The target is the regulatory protein YeiL from Tissierellia, in a sequence that may be a single domain of it. The binder is a nanobody of 118 residues, numbered sequentially along the chain shown. All structures and outcomes here are a prediction model's reading of the interface, not laboratory measurements.

Target sequence: MKQIFDKEEIRRCLAESDFESCFSFSIKEDVRLYFADKGDNILKEGEKSDGFLYYMVSGRAKLFCSLSNGKTSLLDFLHKDSFIGELELLSVRKTTMGVKALSPCFLLAMPIEKYRSRLLSDACFLQILCMTLAKKEEKRIHAISSTQGFPLANRLAHFVLFAAIDGSYTELNTDASAYLGVSYRHLTQVLGEFTQYGYLKRVQGGYIITNEQALKLLADELNVE

Starting nanobody: EVQLQESGGGLVQAGGSLRLSCAASGSISSYYGVGWYRQAPGKQREVVAVITNRGRPQYVDSVKGRFTISRDNAKNTVYLQMNSLKPEDTAVYYCNVLNKDGLPLAEWGKGTLVTVSS

Co-folded model of the target and the binder:
Amino acid sequence: MKQIFDKEEIRRCLAESDFESCFSFSIKEDVRLYFADKGDNILKEGEKSDGFLYYMVSGRAKLFCSLSNGKTSLLDFLHKDSFIGELELLSVRKTTMGVKALSPCFLLAMPIEKYRSRLLSDACFLQILCMTLAKKEEKRIHAISSTQGFPLANRLAHFVLFAAIDGSYTELNTDASAYLGVSYRHLTQVLGEFTQYGYLKRVQGGYIITNEQALKLLADELNVE
Amino acid sequence: EVQLQESGGGLVQAGGSLRLSCAASGSISSYYGVGWYRQAPGKQREVVAVITNRGRPQYVDSVKGRFTISRDNAKNTVYLQMNSLKPEDTAVYYCNVLNKDGLPLAEWGKGTLVTVSS
């Protein structure tokens, strides 16, 4: 991840985002801008916090952790207007989970220690953070429930629609199988059937979605209503 | 393996209705669900509607509000009620059961032709 010092670029990213409106006070004095290219680590897993609260202006990223058995657990996808580092702000974690860019990302950042007291007493910020955490919790409840109650094709279709960027699905099979709680072989079998039925088309580096409605129909089985 | 036989197709004018039936040679309740699919000339077979052992029907957007999938487990029969038919609904319609993974079986019936004239 590369820091951008150009004041015009920082001003543009501030204007394009809602980051400033998250706070009742100005952050302009200390705000930083970062760029992460596809595949870059935004946060390296297991390292101590670098002391910044990040906000995604553009791009997509994934949140992950390594399990004791050596497998990687994909925990969430991050997008425009996502916070990164809020758990460290709240003193919930001492070391970071991994965050990796899936596309070119621009991120605004502010120092936590200088602003901690103001952040933790800012009703505007706390309301936004609470809503963010509540939405994340609801998403995790849905993910846990669907793993226990639905066939792999339904869960895989949901995952493909969630993970795809511009109709392109490029997740590693090892990551997807870990997220979905199935064997590598079972995952690749169902991916093959999706290709055979024309839902996906295999290409170099992954798959292209060729029938989004079929995937949506499968994924909609998971909806809680 | 269960065998499926589709019926009820025919020629109908736009705005008309048809009811398709699918007779299964064995118990459909032992499968995860049932579905209706269609294949227009020169196109791939596409899903139209699904009803699972949860009993909640799902439809593709193009048929929502016009088509209704249902089943009668006692008769081992699946139905598709098609209302407000459009020329773009013209296709051979197939039914199938869903396996443990939620996908149709590899074996398909002969299908039933639905032609919607303008």
């Amino acid at each position: 991840m590369k820091q951008i010092f150009d004041k015009e670029e920082i001003r543009r990213c501030l204007a394009e985002s809602d980051f400033e409106s998250c706070f009742s006070f100005s952050i302009k004095e200390d705000v930083r801008l970062y760029f992460a290219d596809k595949g870059d680590n935004i946060l390296k897993e297991g390292e101590k916090s670098d002391g910044f609260l990040y906000y995604m202006v553009s791009g997509r990223a994934k949140l992950f952790c390594s399990l004791s058995n050596g497998k990687t657990s994909l925990l969430d996808f991050l997008h425009k207007d996502s916070f990164i580092g809020e758990l460290e702000l709240l003193s919930v974690r001492k070391t970071t989970m991994g965050v990796k860019a899936l596309s070119p990302c621009f991120l605004l950042a502010m120092p936590i220690e200088k602003y901690r007291s103001r952040l933790l007493s800012d009703a505007c910020f706390l309301q936004i953070l609470c809503m963010t955490l509540a939405k994340k919790e609801e998403k995790r409840i849905h993910a846990i429930s669907s793993t226990q109650g639905f066939p792999l094709a339904n869960r895989l279709a949901h995952f493909v629609l969630f993970a795809a960027i511009d109709g392109s699905y490029t997740e590693l099979n090892t990551d997807a199988s870990a997220y979905l709680g199935v064997s590598y072989r079972h995952l690749t079998q169902v991916l093959g059937e999706f290709t055979q039925y024309g839902y996906l088309k295999r290409v170099q580096g992954g798959y292209i979605i060729t029938n989004e409605q079929a995937l949506k129909l499968l994924a909609d089985e998971l909806n809680v209503e | 393996e269960v065998q499926l036989q589709e019926s009820g197709g025919g020629l109908v004018q736009a705005g008309g209705s048809l009811r398709l039936s699918c007779a299964a040679s064995g118990s459909i309740s032992s499968y995860y669900g049932v579905g209706w699919y269609r294949q227009a000339p020169g196109k791939q077979r596409e899903v139209v509607a699904v009803i699972t052992n949860r009993g909640r029907p799902q439809y593709v957007d193009s048929v929502k509000g016009r088509f209704t999938i249902s089943r009668d487990n006692a008769k081992n029969t699946v139905y598709l009620q098609m209302n407000s038919l459009k020329p773009e609904d013209t296709a051979v319609y197939y039914c199938n059961v869903l396996n443990k993974d939620g996908l149709p079986l590899a074996e398909w019936g002969k299908g039933t032709l639905v032609t919607v004239s303008s």

In its modelled pose, the starting design uses all three CDRs and part of the framework. In CDR1, Y32 rests against target P151 and hydrogen-bonds to target E221. In CDR2, V50 and Q58 lie on target L217, Q58 also meets D220, T52 hydrogen-bonds to E221, and the side chains of R54 and R56 reach the target backbone at E221 and N223. In CDR3, L103 sits among target A153, E193, F194 and Y197, P104 lies against Y197, and D101 hydrogen-bonds to H186 while sitting near the like-charged E193. Framework residue V47 covers A214 and L217, and D61 bonds to Q213.

The first design carries two CDR2 mutations, R54S and Y59F. In the starting design, R54 lies against target F150 and hydrogen-bonds to the backbone of E221, while Y59 only grazes L217. The pair is expected to enhance affinity, and the design becomes the running best. S54 has no steady contact with the target, and F59 still just grazes L217. Elsewhere, Q44 now bonds to the backbone of Q196, E46 to N211, and the backbone of V47 to Y199, while T52 loses its contacts with E221 and D61 its side-chain bond to Q213. These mixed changes don't clearly explain the gain, nor do they show which mutation matters.

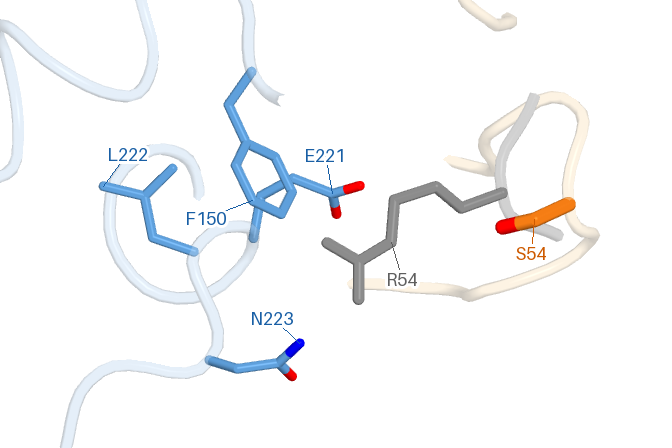
Binder mutation R54S near target residues F150, E221, L222 and N223, with the old side chain in gray, the new one in orange and the target in blue. Each close-up shows one of several predicted models, with close polar atoms joined by dashes; the text counts only contacts that most of the models share.

The next design tests L103G and P104T, neighbours in CDR3. In the running best, L103 nestles against target A153, V190 and E193, and P104 against Y197. Together the mutations are expected to reduce affinity severely, so the running best stays. Neither new residue is placed with confidence. A likely reason is that glycine offers no side chain to cover the nonpolar A153 and V190, though the share owed to P104T is unknown.

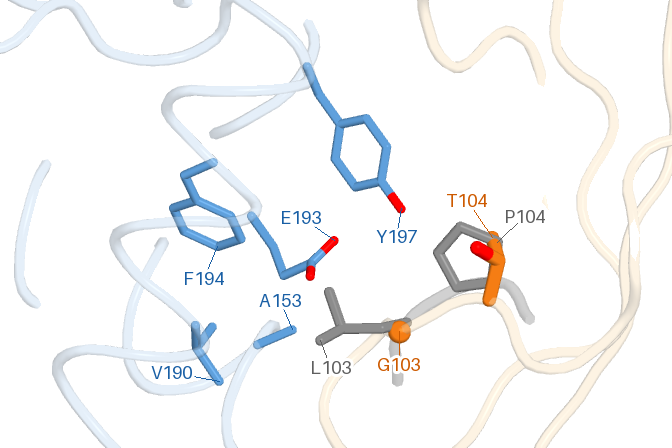
Binder mutations L103G and P104T, laid onto the earlier design's pose, near target residues A153, V190, E193, F194 and Y197.

Q58N and F59Y come together in CDR2. Q58 covers target L217 and D220, and F59 touches L217 lightly. This design is expected to reduce affinity, and the running best is kept. N58 still covers L217 and gains a hydrogen bond to E221, but its contact with D220 is gone; Y59 touches L217 as lightly as F59 did. The backbone bonds from V47 to Y199 and from S62 to Q213 also disappear. Those losses may outweigh the new bond, but the pair can't say which mutation is at fault.

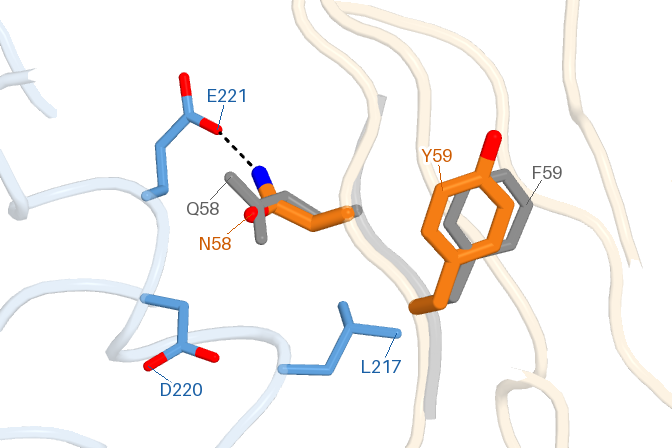
Binder mutations Q58N and F59Y near target residues L217, D220 and E221.

In CDR3, K100M and G102S are tried as a pair. Before the change, K100 has a slight contact with target P151, and G102 has slight contacts with P151, A153 and N154. Affinity is expected to fall steeply, and the running best is unchanged. The model loses confidence in where both residues sit. Serine adds bulk where glycine already lies close to the target, which may cause crowding, but contacts this light don't fully explain so large a loss.

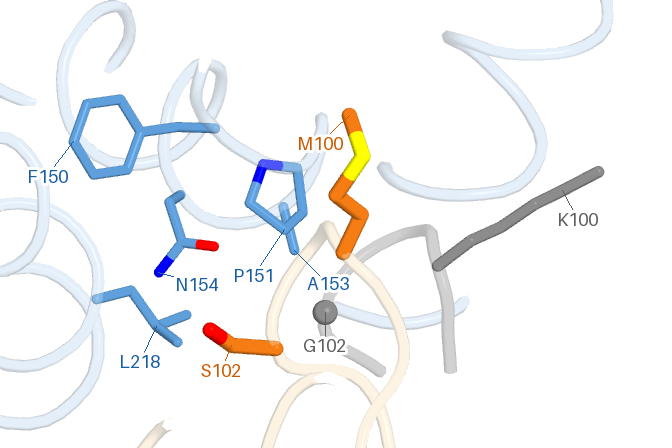
Binder mutations K100M and G102S, laid onto the earlier design's pose, near target residues F150, P151, A153, N154 and L218.

Position 58 returns with Q58F, again alongside F59Y. Q58 spans target L217 and D220, while F59 brushes L217. The design is expected to reduce affinity by a wide margin and is set aside. Neither CDR2 residue has a trustworthy position any longer. Phenylalanine could suit L217, but it can't hydrogen-bond to the acidic residues beside it, a probable drawback; F59Y may add to the loss.

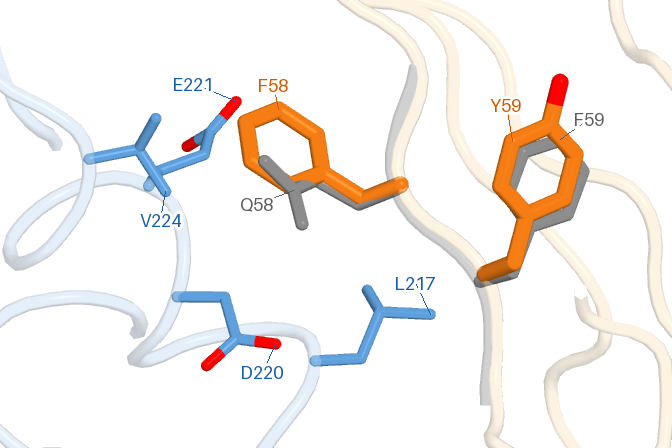
Binder mutations Q58F and F59Y near target residues L217, D220, E221 and V224.

P104Q stands alone, in CDR3. P104 rests against the aromatic ring of target Y197. This single mutation is expected to reduce affinity greatly, leaving the running best in place. Q104 can't be located reliably against the target. Perhaps glutamine's longer, polar side chain suits Y197 less well than proline's compact, nonpolar one.

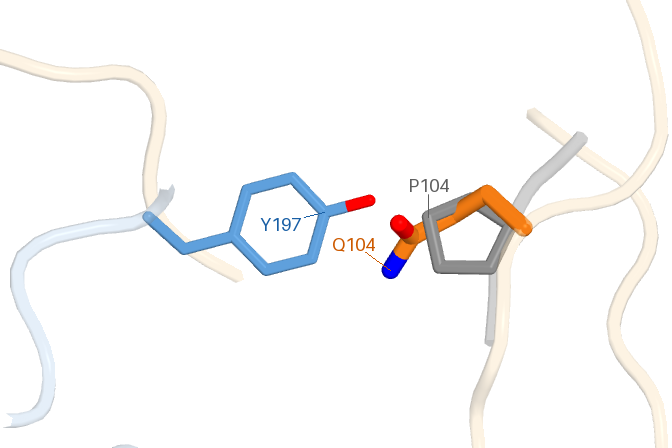
Binder mutation P104Q, laid onto the earlier design's pose, near target residue Y197.

K100Y and L103Y place two tyrosines in CDR3. K100 makes only light contact with target P151, whereas L103 is lodged among A153, V190 and E193. A large drop in affinity is expected, and the design is not carried forward. Both tyrosines lack a dependable position. At 103, tyrosine is bulkier and more polar than leucine, which may fit poorly beside A153 and V190, but the effect of K100Y is not separated.

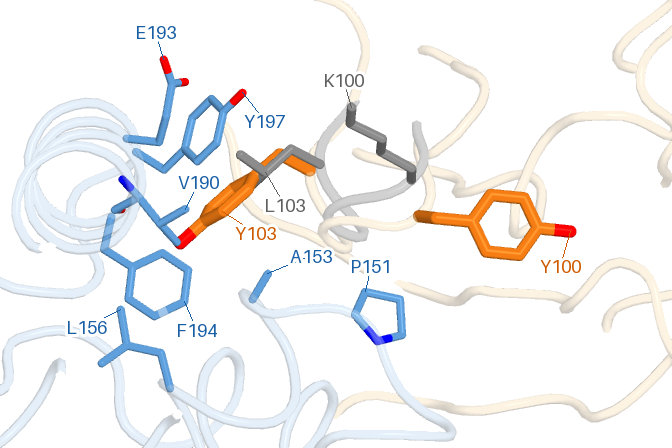
Binder mutations K100Y and L103Y, laid onto the earlier design's pose, near target residues P151, A153, L156, V190, E193, F194 and Y197.

Another design joins Q58D in CDR2 to P104W in CDR3. Q58 contacts target L217 and D220, and P104 contacts Y197. The combination is expected to reduce affinity drastically, and the running best holds. Neither replacement settles into a confident position. Aspartate would bring a negative charge toward D220 and E221, a plausible source of repulsion, though the tryptophan may be equally to blame.

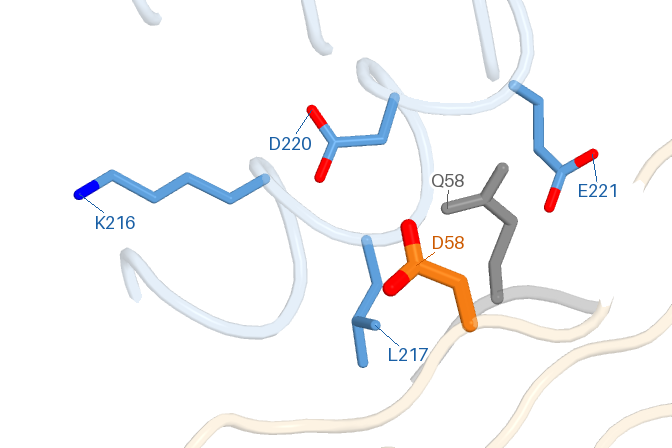
Binder mutation Q58D near target residues K216, L217, D220 and E221.

T52N and Q58N are both in CDR2. In the running best, T52 has only a glancing contact with target E221, and Q58 lies over L217 and D220. This design is expected to enhance affinity and becomes the running best. N52 now lies against E221 and hydrogen-bonds to it; N58 keeps both of Q58's contacts and adds its own bond to E221. Uncharged, polar asparagine can bond to an acidic residue without repelling it, which likely helps, although the two mutations are not tested apart.

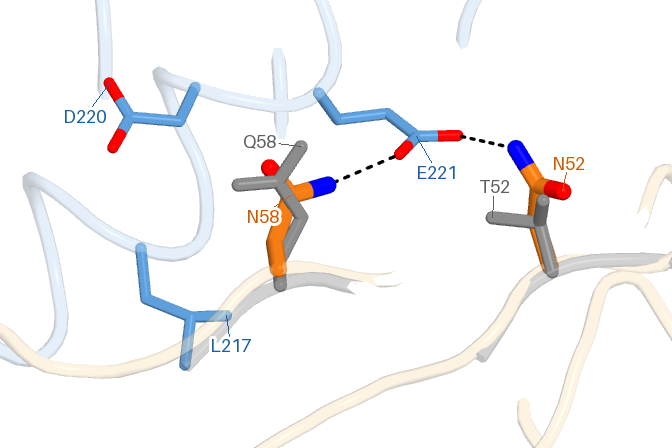
Binder mutations T52N and Q58N near target residues L217, D220 and E221.

N52E and F59L follow, also in CDR2. N52 is the residue now bonded to target E221, and F59 skims L217. Affinity is expected to drop heavily, so the running best remains. The model can't place either new side chain with confidence. Glutamate would set a negative charge against E221, a likely cause of trouble, but F59L could contribute as well.

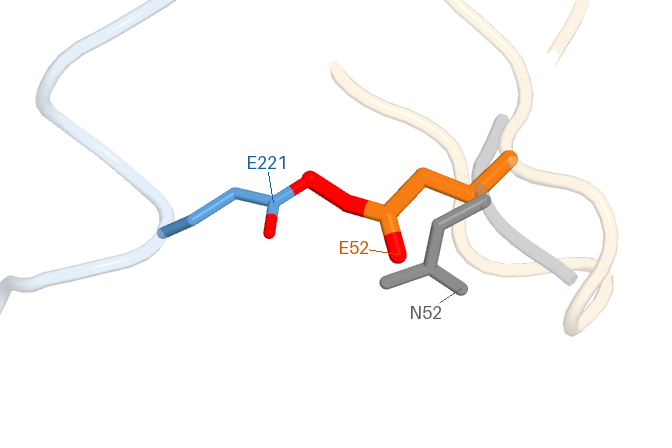
Binder mutation N52E near target residue E221.

Y32H, in CDR1, is paired with L103I, in CDR3. Y32 rests on target P151 and E221 and hydrogen-bonds to E221; L103 meets A153, V190 and E193. The pair is expected to reduce affinity, and the running best is retained. H32 keeps P151 and the bond to E221 but not the wider contact there, and I103 loses V190. W108 gains contact with Y197, while N58 loses D220 and its bond to E221. The reduced contact with E221 and V190 probably matters, with no way to divide the blame.

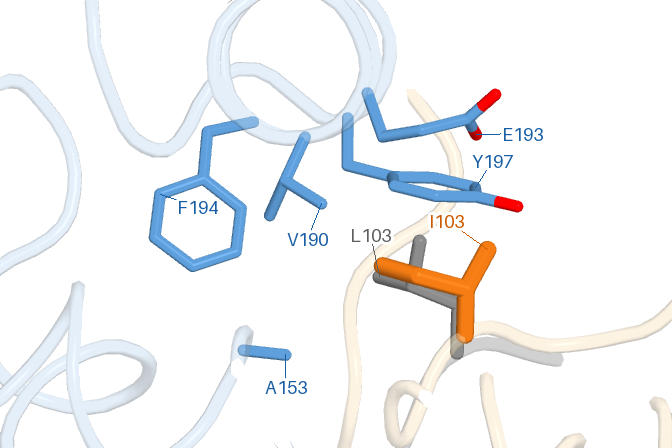
Binder mutation L103I near target residues A153, V190, E193, F194 and Y197.

F59Y is now made by itself in CDR2, where F59 lightly touches target L217. Alone, it is expected to reduce affinity, and phenylalanine stays. Y59 touches L217 just as lightly. L103 gains F194, and the backbone of P104 bonds to Y197, but Q44 loses the backbone of Q196, the backbone of S62 loses Q213, and K64 loses its salt bridge to D220. The added hydroxyl finds no target partner, so a polar group beside L217 may simply be unhelpful.

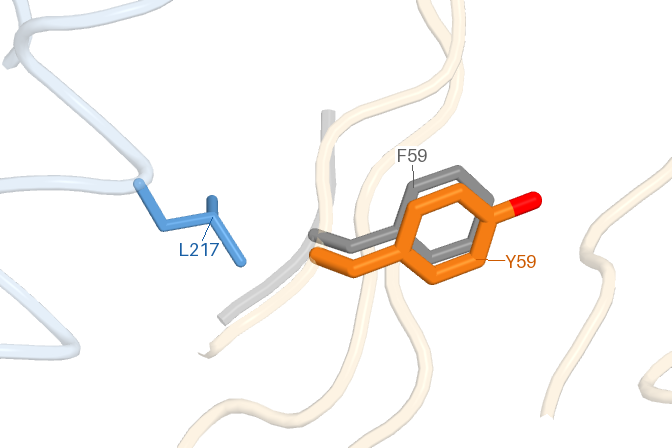
Binder mutation F59Y near target residue L217.

P57A changes a CDR2 residue that has no steady contact with the target. It is expected to enhance affinity, and the design becomes the running best. A57 has no steady contact either, so the contacts don't explain the gain.

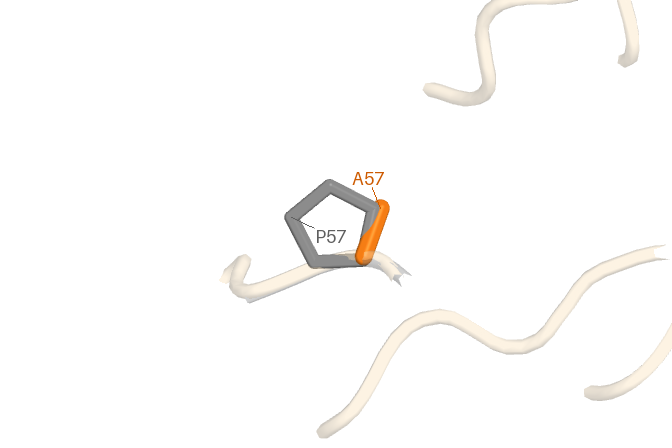
Binder mutation P57A, with no target residue close enough to be drawn.

N58I swaps the CDR2 asparagine that covers target L217 and D220 and hydrogen-bonds to E221. The change is expected to reduce affinity strongly, and N58 is kept. I58 still covers L217 and lies against E221, but D220 and the hydrogen bond are gone. R56 also loses its contact with N223, and D61 its salt bridge to K216. A nonpolar side chain can't replace asparagine's bond to E221, which likely accounts for part of the loss.

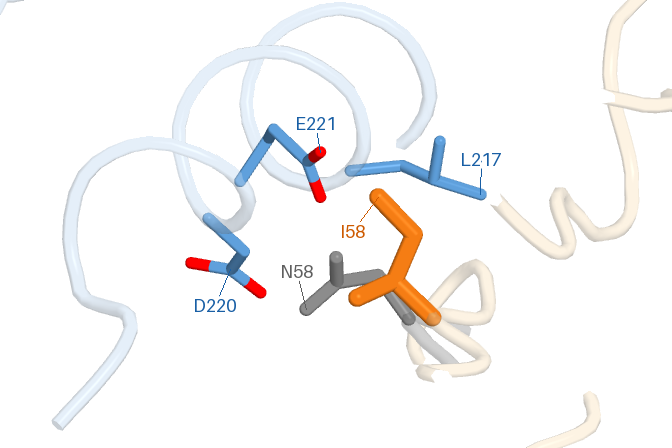
Binder mutation N58I near target residues L217, D220 and E221.

N58G starts from the same asparagine, with its contacts to target L217 and D220 and its bond to E221. It too is expected to reduce affinity, though less severely than N58I, and the running best stands. G58 only grazes L217. With no side chain, glycine probably gives up both the cover and the hydrogen bond.

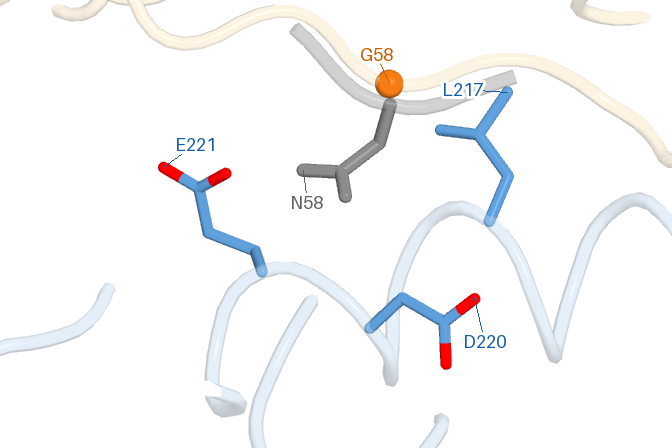
Binder mutation N58G near target residues L217, D220 and E221.

The overall best is therefore the design carrying T52N, R54S, P57A, Q58N and Y59F, predicted to bind far better than the starting nanobody.

Best design: EVQLQESGGGLVQAGGSLRLSCAASGSISSYYGVGWYRQAPGKQREVVAVINNSGRANFVDSVKGRFTISRDNAKNTVYLQMNSLKPEDTAVYYCNVLNKDGLPLAEWGKGTLVTVSS

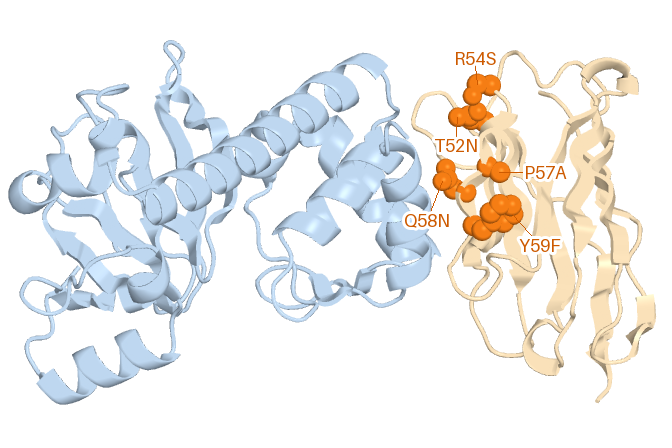
The whole modelled complex, with the target in pale blue, the binder in pale orange and the side chains that differ from the start as orange spheres.

The predictions favor a binder that treats this site as two neighbouring surfaces. Around target L217, D220 and E221, CDR2 needs nonpolar cover from V50 and uncharged polar side chains at 52 and 58. Asparagine at both is favored as a pair; at 58, isoleucine and glycine each lose when tested alone. Acidic residues at 52 and 58 look unwise, though each was tried only with another mutation. Phenylalanine is favored over tyrosine at 59. Around A153, V190, E193 and Y197, CDR3 seems to need leucine at 103 and proline at 104. Glycine, tyrosine and isoleucine at 103 all appear in losing designs, never alone, whereas P104Q loses by itself. K100 and G102 are also best left alone, on less certain evidence. Y32 bridges P151 and E221, and the framework adds D61 to K216 and K64 to D220 as salt bridges. Finally, R54S and P57A belong to the favored design without making steady contacts of their own, so a residue's contacts alone don't show whether changing it will help.